# Side-chain changes in a nanobody designed against HigB

The starting design is a 124-residue nanobody modelled against the helices and strands of HigB, an mRNA interferase from Cytophagales. All structures and outcomes here are computed, so every effect on binding is a prediction rather than a measurement.

Target sequence: MNVISYATIREYYEAHATAKPYLIDWYKITRKAQWNSVQAIRQDFPKAEMVVDGKVVFNMKANDYRLVALVWFKAKRVYVLWIGTHAEYSKIEIKDL

Starting design: EVQLLESGGGEVQPGGSLRLSCAASGFTVSSYDMSWYRQAPGKQREWVSTIATDGGTPYAESVKGRFTISRDNAKNTLYLQMSSLRAEDTAVYYCAREVGPDDDDDDLDGAGVWGQGTLVTVKP

Predicted complex (target, then binder):
């Protein structure tokens, strides 16, 4: 999948060092993946959830961090919309990302 | 040398319009996914829109219906047409050439090519 973008991930983990290894692993797995369905995503990330309008929530570091991305299966592109902690995630509206 | 040079930023009243330009050199814009990002003071950089090599133009929800991404292949230039501007659109806007799926992931420190940004200020 083409990930838009690594810079978004890097800026987050430069400010949140504990997240770095998990975001780098997510990026490397996702960039090499060829997902055609949510089931394919769950082979790589078993706790991933499709939420609304093609948005998928990824859980990292035993649910400490969340990444929300827009996944376009036909275009093979993943747009990173939001990264944050589990606590911050409970305060956002995914439909507004 | 690969370069991206943004222009067209400035001060505008709420409800106003601006067109941002991103002149590219050293590569062909139509061969890459090209994006706009923005960074407001004290916030992380956020994705705004992409014009993909397959012609797709997704937008962040906060700008959908108000912003239009486009390119002029003859001028090798990316554009962002902004309308119905709001105070929350105040930010430095960056254009970017995205890393392709076939690029070597060992070059993560050099991932993507970025301009230096152009400031958009929406005055109350």
């Amino acid at each position: 999948m083409n990930v838009i973008s690594y810079a978004t991930i890097r800026e987050y983990y430069e400010a949140h060092a504990t997240a770095k290894p998990y975001l780098i692993d997510w990026y490397k797995i996702t960039r090499k993946a060829q997902w055609n369905s949510v089931q394919a995503i769950r082979q790589d990330f078993p706790k991933a959830e499709m939420v609304v309008d093609g948005k998928v929530v990824f859980n990292m570091k035993a649910n400490d961090y969340r990444l929300v991305a827009l996944v376009w299966f036909k275009a093979k592109r993943v747009y990173v919309l939001w990264i944050g902690t589990h606590a911050e995630y409970s305060k956002i509206e995914i439909k507004d990302l | 040398e690969v370069q991206l040079l943004e222009s067209g930023g400035g001060e505008v009243q709420p409800g106003g319009s601006l067109r941002l330009s991103c002149a590219a050199s050293g590569f062909t814009v139509s061969s890459y996914d090209m994006s706009w990002y923005r960074q407001a003071p004290g916030k992380q950089r956020e994705w705004v829109s992409t014009i993909a090599t397959d012609g797709g133009t997704p937008y962040a929800e906060s700008v959908k219906g108000r912003f239009t991404i486009s390119r002029d292949n003859a001028k090798n230039t990316l554009y962002l047409q902004m309308s119905s501007l709001r105070a929350e659109d105040t930010a430095v806007y960056y254009c970017a050439r995205e890393v392709g799926p076939d690029d070597d992931d060992d070059d993560l420190d050099g991932a993507g090519v970025w301009g230096q940004g152009t400031l958009v200020t929406v005055k109350p």

Numbering is sequential along each chain, not by an antibody scheme. On the target's strands, Arg77 meets binder Asp33 (CDR1), Thr53 and Asp54 (CDR2), while target Tyr79 lies against binder Trp47 (framework), Thr50 and Pro58 (CDR2). CDR3 reaches the target's helices at Tyr6, Tyr27 and Arg31.

## 1. Positions 108 and 112

With leucine 108 to phenylalanine and glycine 112 to histidine in CDR3, predicted affinity rises above that of the start. Phe108 keeps leucine's contacts with target Tyr6 and Tyr27 and adds Lys28, while His112 grazes target Ser5 and Ala7. Binder Asp109 gains a salt bridge to target Arg10. Either change could be responsible, and both enter the incumbent, the best design so far.

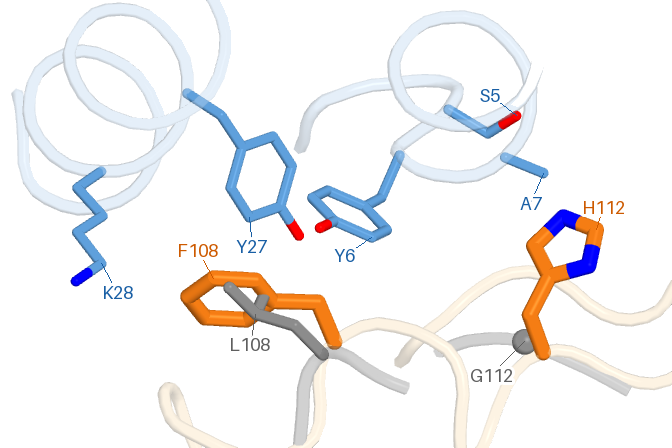
Leucine 108 to phenylalanine and glycine 112 to histidine, with old side chains gray, new ones orange, and target Ser5, Tyr6, Ala7, Tyr27 and Lys28 blue. Throughout, dashed lines are the polar contacts of just the one model drawn; the text counts only contacts that most of the models share.

## 2. Positions 103 and 112

Under aspartate 103 to serine and histidine 112 to phenylalanine, the modelled interface becomes weaker. Ser103 makes a backbone hydrogen bond to target Arg31, and Phe112 rests on target Ala7, both previously faint contacts. These gains do not explain the loss, and the incumbent stays.

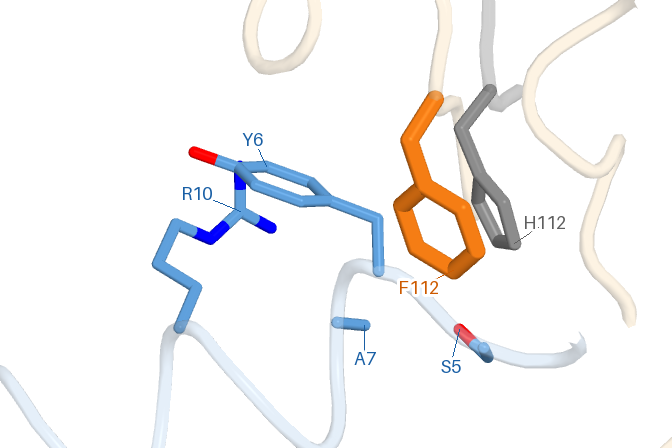
Histidine 112 to phenylalanine, beside target Ser5, Tyr6, Ala7 and Arg10.

## 3. Position 108

Introduced into the incumbent, phenylalanine 108 to glutamine produces a predicted loss in binding and is dropped. The ring lies against target Tyr6, Tyr27 and Lys28, whereas glutamine only brushes Tyr6. A polar amide probably suits this aromatic patch less well.

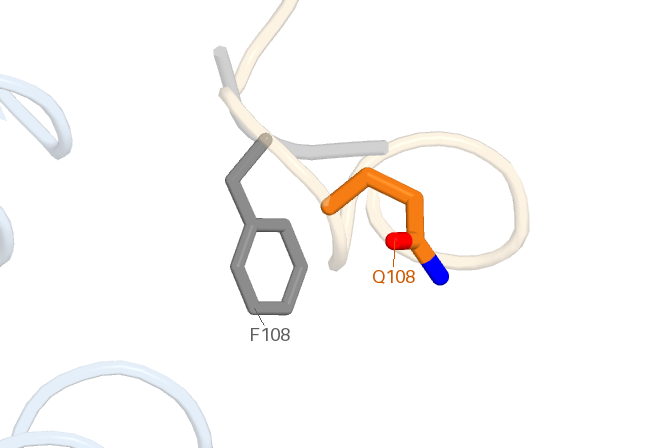
Phenylalanine 108 to glutamine, with the old binder laid onto the new pose.

## 4. Positions 58 and 109

With proline 58 to alanine and aspartate 109 to glutamate, computed affinity falls far below the incumbent's. Ala58 still touches target Tyr79, and Glu109 keeps the bridge to target Arg10, but binder Thr53 and Asp54 lose their bonds to target Arg77. Removing the rigid proline may loosen CDR2, although neither change is isolated. The mutant is discarded.

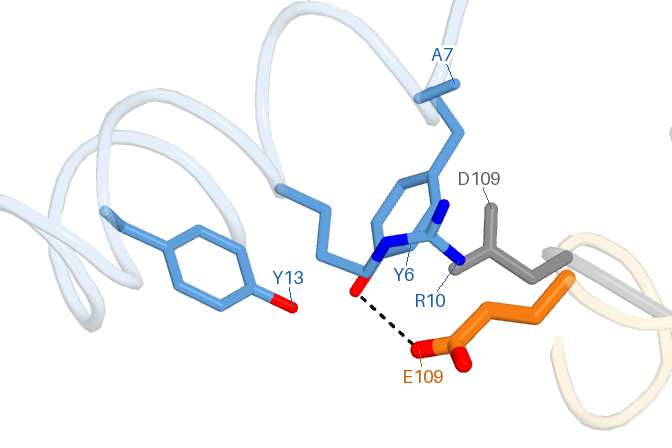
Aspartate 109 to glutamate, near target Tyr6, Ala7, Arg10 and Tyr13.

## 5. Positions 103 and 105

Under aspartate 103 to phenylalanine and aspartate 105 to glutamate, predicted interface strength is about the same, and the incumbent stands. Phe103 makes backbone hydrogen bonds to target Tyr27 and Arg31, and position 105 trades bridges with target Arg31 and Lys32 for one with Lys28. Binder Phe108 leaves target Tyr27 and Lys28, so gains and losses may cancel.

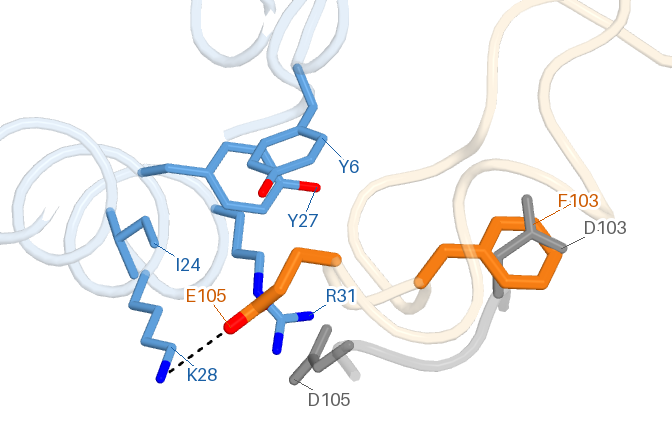
Aspartate 105 to glutamate and aspartate 103 to phenylalanine near target Tyr6, Tyr27, Lys28 and Arg31, with the old binder laid onto the new pose.

## 6. Positions 35 and 53

Together, serine 35 to asparagine and threonine 53 to serine produce a large predicted loss in binding and are dropped. Asn35, like the serine before it, only skims target Ile4, and Ser53 retains the hydrogen bond to target Arg77. Binder Glu61 leaves target Asp96 and Leu97, but the contacts do not readily explain so large a loss.

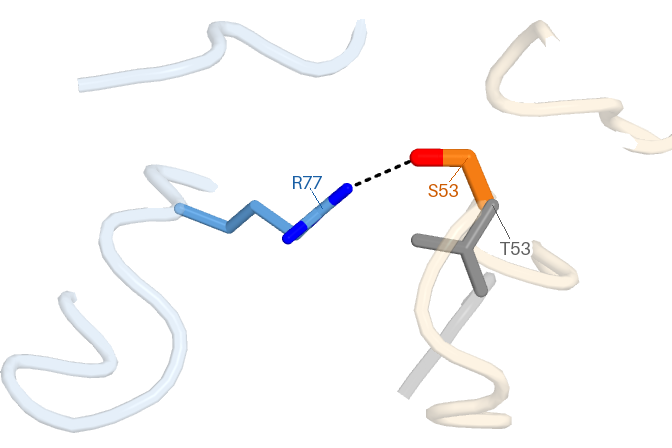
Threonine 53 to serine, beside target Arg77.

## 7. Positions 56 and 108

With glycine 56 to arginine and phenylalanine 108 to isoleucine, expected affinity drops sharply. Arg56 reaches target Trp72 and Ala75 where glycine has no lasting contact, but binder Thr50 loses target Tyr79 and binder Thr53 loses its bond to target Arg77. Ile108 also misses target Lys28. A disturbed CDR2 and the missing ring may both contribute, and neither change is kept.

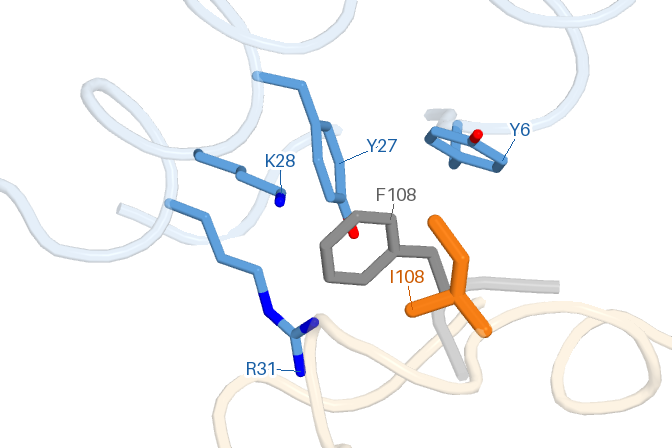
Phenylalanine 108 to isoleucine, among target Tyr6, Tyr27, Lys28 and Arg31.

## 8. Positions 58 and 108

Under proline 58 to leucine and phenylalanine 108 to leucine, the modelled interface weakens, and the incumbent remains. Leu58 adds target Leu70 and Trp72, while Leu108 gives up target Lys28. As in mutant 4, binder Thr53 and Asp54 lose their bonds to target Arg77, suggesting that proline helps position them.

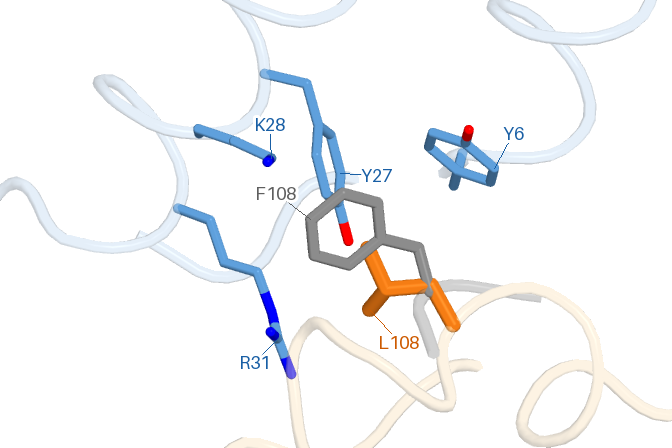
Phenylalanine 108 to leucine, among target Tyr6, Tyr27, Lys28 and Arg31.

## 9. Positions 99 and 105

Introduced into the incumbent, valine 99 to tryptophan and aspartate 105 to isoleucine produce a large computed loss in binding. Trp99 makes little contact despite its bulk. Ile105 forfeits the bridges to target Arg31 and Lys32 and settles on target Tyr6 and Tyr27, possibly displacing binder Phe108, which loses target Tyr27 and Lys28. Neither change is retained.

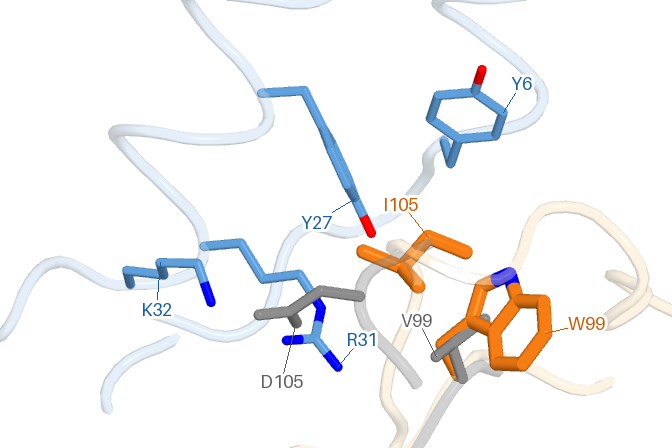
Aspartate 105 to isoleucine and valine 99 to tryptophan, near target Tyr6, Tyr27, Arg31 and Lys32.

## 10. Position 50

With threonine 50 to tyrosine, predicted affinity falls far below the incumbent's. Threonine sits against target Tyr79, whereas the mutant cannot be placed reliably on the target. There is probably no room for a ring, and threonine stays.

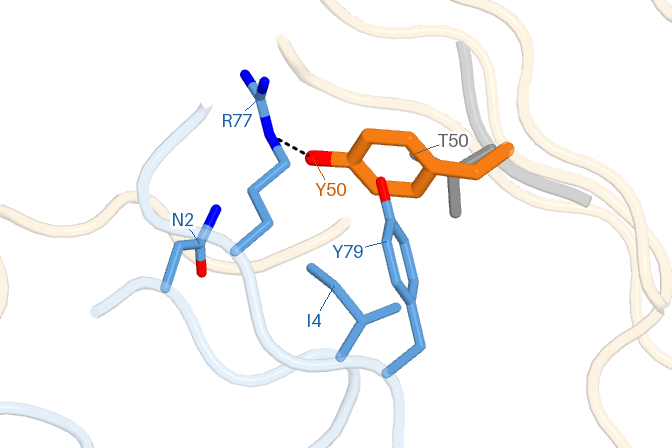
Threonine 50 to tyrosine, near target Asn2, Ile4, Arg77 and Tyr79.

## 11. Positions 50 and 98

Under threonine 50 to tryptophan and glutamate 98 to asparagine, the predicted interface becomes much weaker. The original residues touch target Tyr79 and Ile4, respectively, and the mutant has no dependable bound arrangement. Crowding at position 50 is again plausible, though Asn98 may contribute. Both changes are dropped.

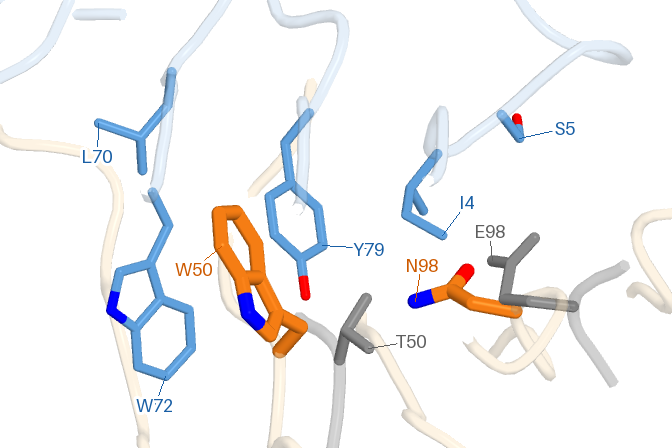
Threonine 50 to tryptophan and glutamate 98 to asparagine, near target Ile4, Ser5, Trp72 and Tyr79.

## 12. Position 101

Proline 101 to serine produces essentially no net change in predicted binding, so the incumbent holds. Serine hydrogen-bonds to target Asn2, which proline only grazes. Binder Asp105 loses its bridge to target Arg31, perhaps offsetting that gain.

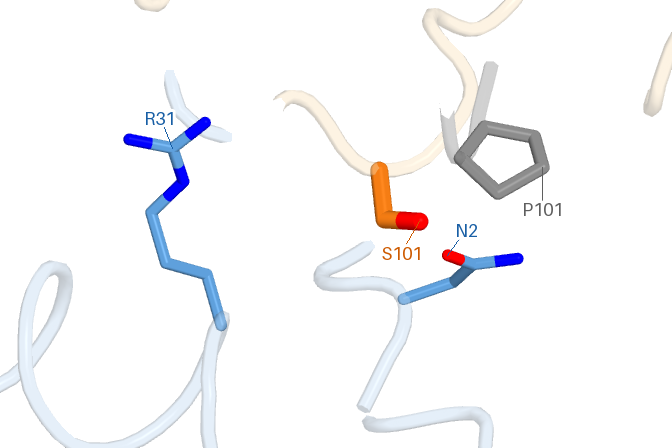
Proline 101 to serine, beside target Asn2 and Arg31.

## 13. Position 99

With valine 99 to arginine, computed affinity increases, and this mutant becomes the incumbent. Valine scarcely reaches target Arg31, and arginine now puts a positive charge near it. Like charges ordinarily repel, so the contacts do not explain the gain.

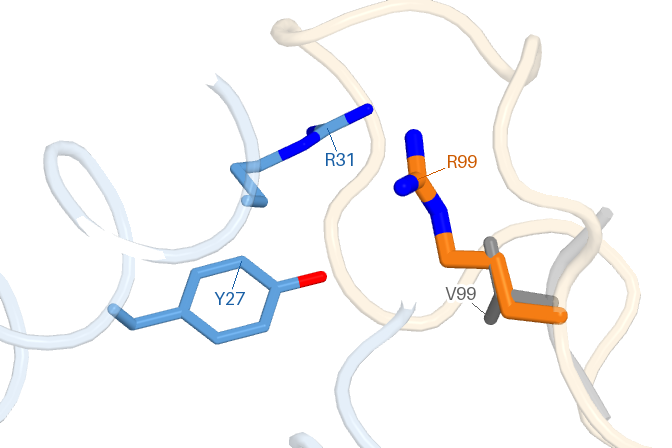
Valine 99 to arginine, near target Tyr27 and Arg31.

## 14. Position 33

Under aspartate 33 to tyrosine, the modelled interface becomes far weaker, and the binder's placement is uncertain. Aspartate forms a salt bridge with target Arg77 that a bulky, neutral ring cannot make, a likely cause of the loss. Aspartate stays.

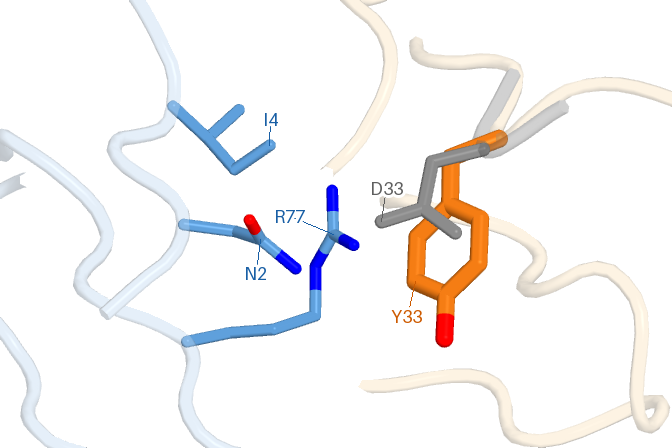
Aspartate 33 to tyrosine, near target Asn2, Ile4 and Arg77.

## 15. Positions 99 and 109

Introduced into the incumbent, arginine 99 to asparagine and aspartate 109 to glutamate produce a predicted gain in binding, and both are carried forward. Asn99 removes the positive charge near target Arg31 and makes a backbone hydrogen bond to target Asn2. Glu109 preserves the contacts with target Tyr6 and Arg10. Credit cannot be divided, but this result suggests that Glu109 alone does not explain mutant 4.

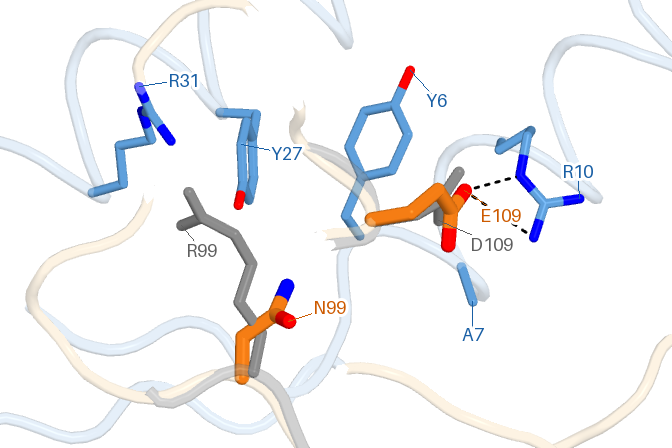
Aspartate 109 to glutamate and arginine 99 to asparagine, near target Tyr6, Arg10, Tyr27 and Arg31.

## 16. Position 33

With aspartate 33 to lysine, expected affinity decreases steeply, and no trustworthy pose emerges. Reversing the charge probably turns attraction to target Arg77 into repulsion. The incumbent stays.

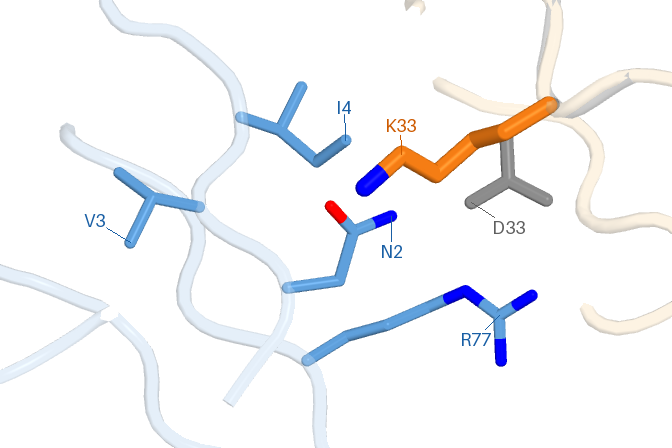
Aspartate 33 to lysine near target Asn2, Val3, Ile4 and Arg77, with the mutant laid onto the earlier design's pose.

## 17. Positions 33 and 112

Under aspartate 33 to glutamate and histidine 112 to aspartate, the predicted interface becomes much weaker. Glu33 keeps the bridge to target Arg77, and Asp112 gains one to target Arg10. However, binder Gln44, Glu61 and Asn99 lose contacts with target Tyr12, Lys55 and Asn2, respectively. Either change might shift the binder, and neither is kept.

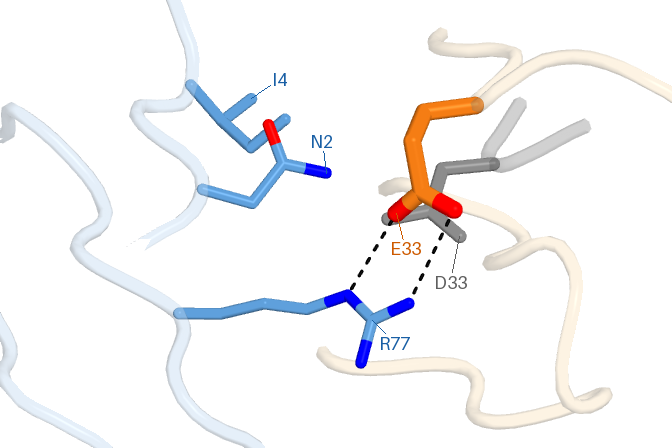
Aspartate 33 to glutamate, near target Asn2, Ile4 and Arg77.

## What the predictions favor

Mutant 15 is the best design, with a confidently modelled interface and far better predicted binding than the start. It carries valine 99 to asparagine, leucine 108 to phenylalanine, aspartate 109 to glutamate and glycine 112 to histidine.

Final design: EVQLLESGGGEVQPGGSLRLSCAASGFTVSSYDMSWYRQAPGKQREWVSTIATDGGTPYAESVKGRFTISRDNAKNTLYLQMSSLRAEDTAVYYCARENGPDDDDDDFEGAHVWGQGTLVTVKP

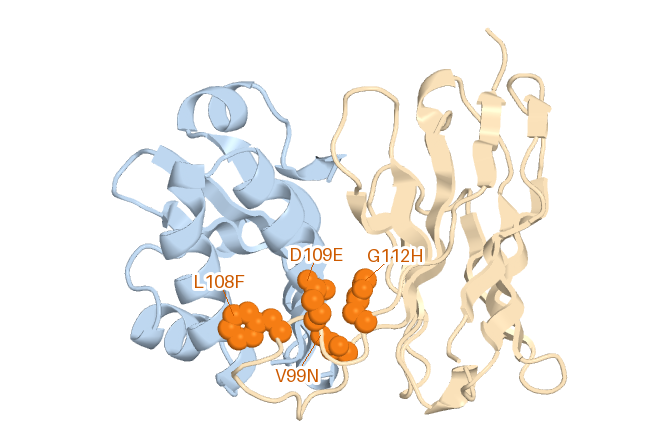
The final complex, with the target pale blue, the binder pale orange and side chains that differ from the start as orange spheres.

On the target's strands, the predictions favor keeping binder Asp33, Thr53 and Asp54 as acidic and polar partners for target Arg77, with compact Thr50 and rigid Pro58 against target Tyr79. On the helices, they favor an aromatic ring at binder position 108 against target Tyr6, Tyr27 and Lys28. The best design also has acids at 105 and 109 facing target Lys32 and Arg10, plus Asn99 and His112, although none of these is tested alone.

The clearest things to avoid in the binder are a bulky neutral or positive residue at 33, a large ring at 50 and a polar amide at 108. Added contacts are no guarantee of better predicted binding, especially when the bonds around target Arg77 are lost in exchange.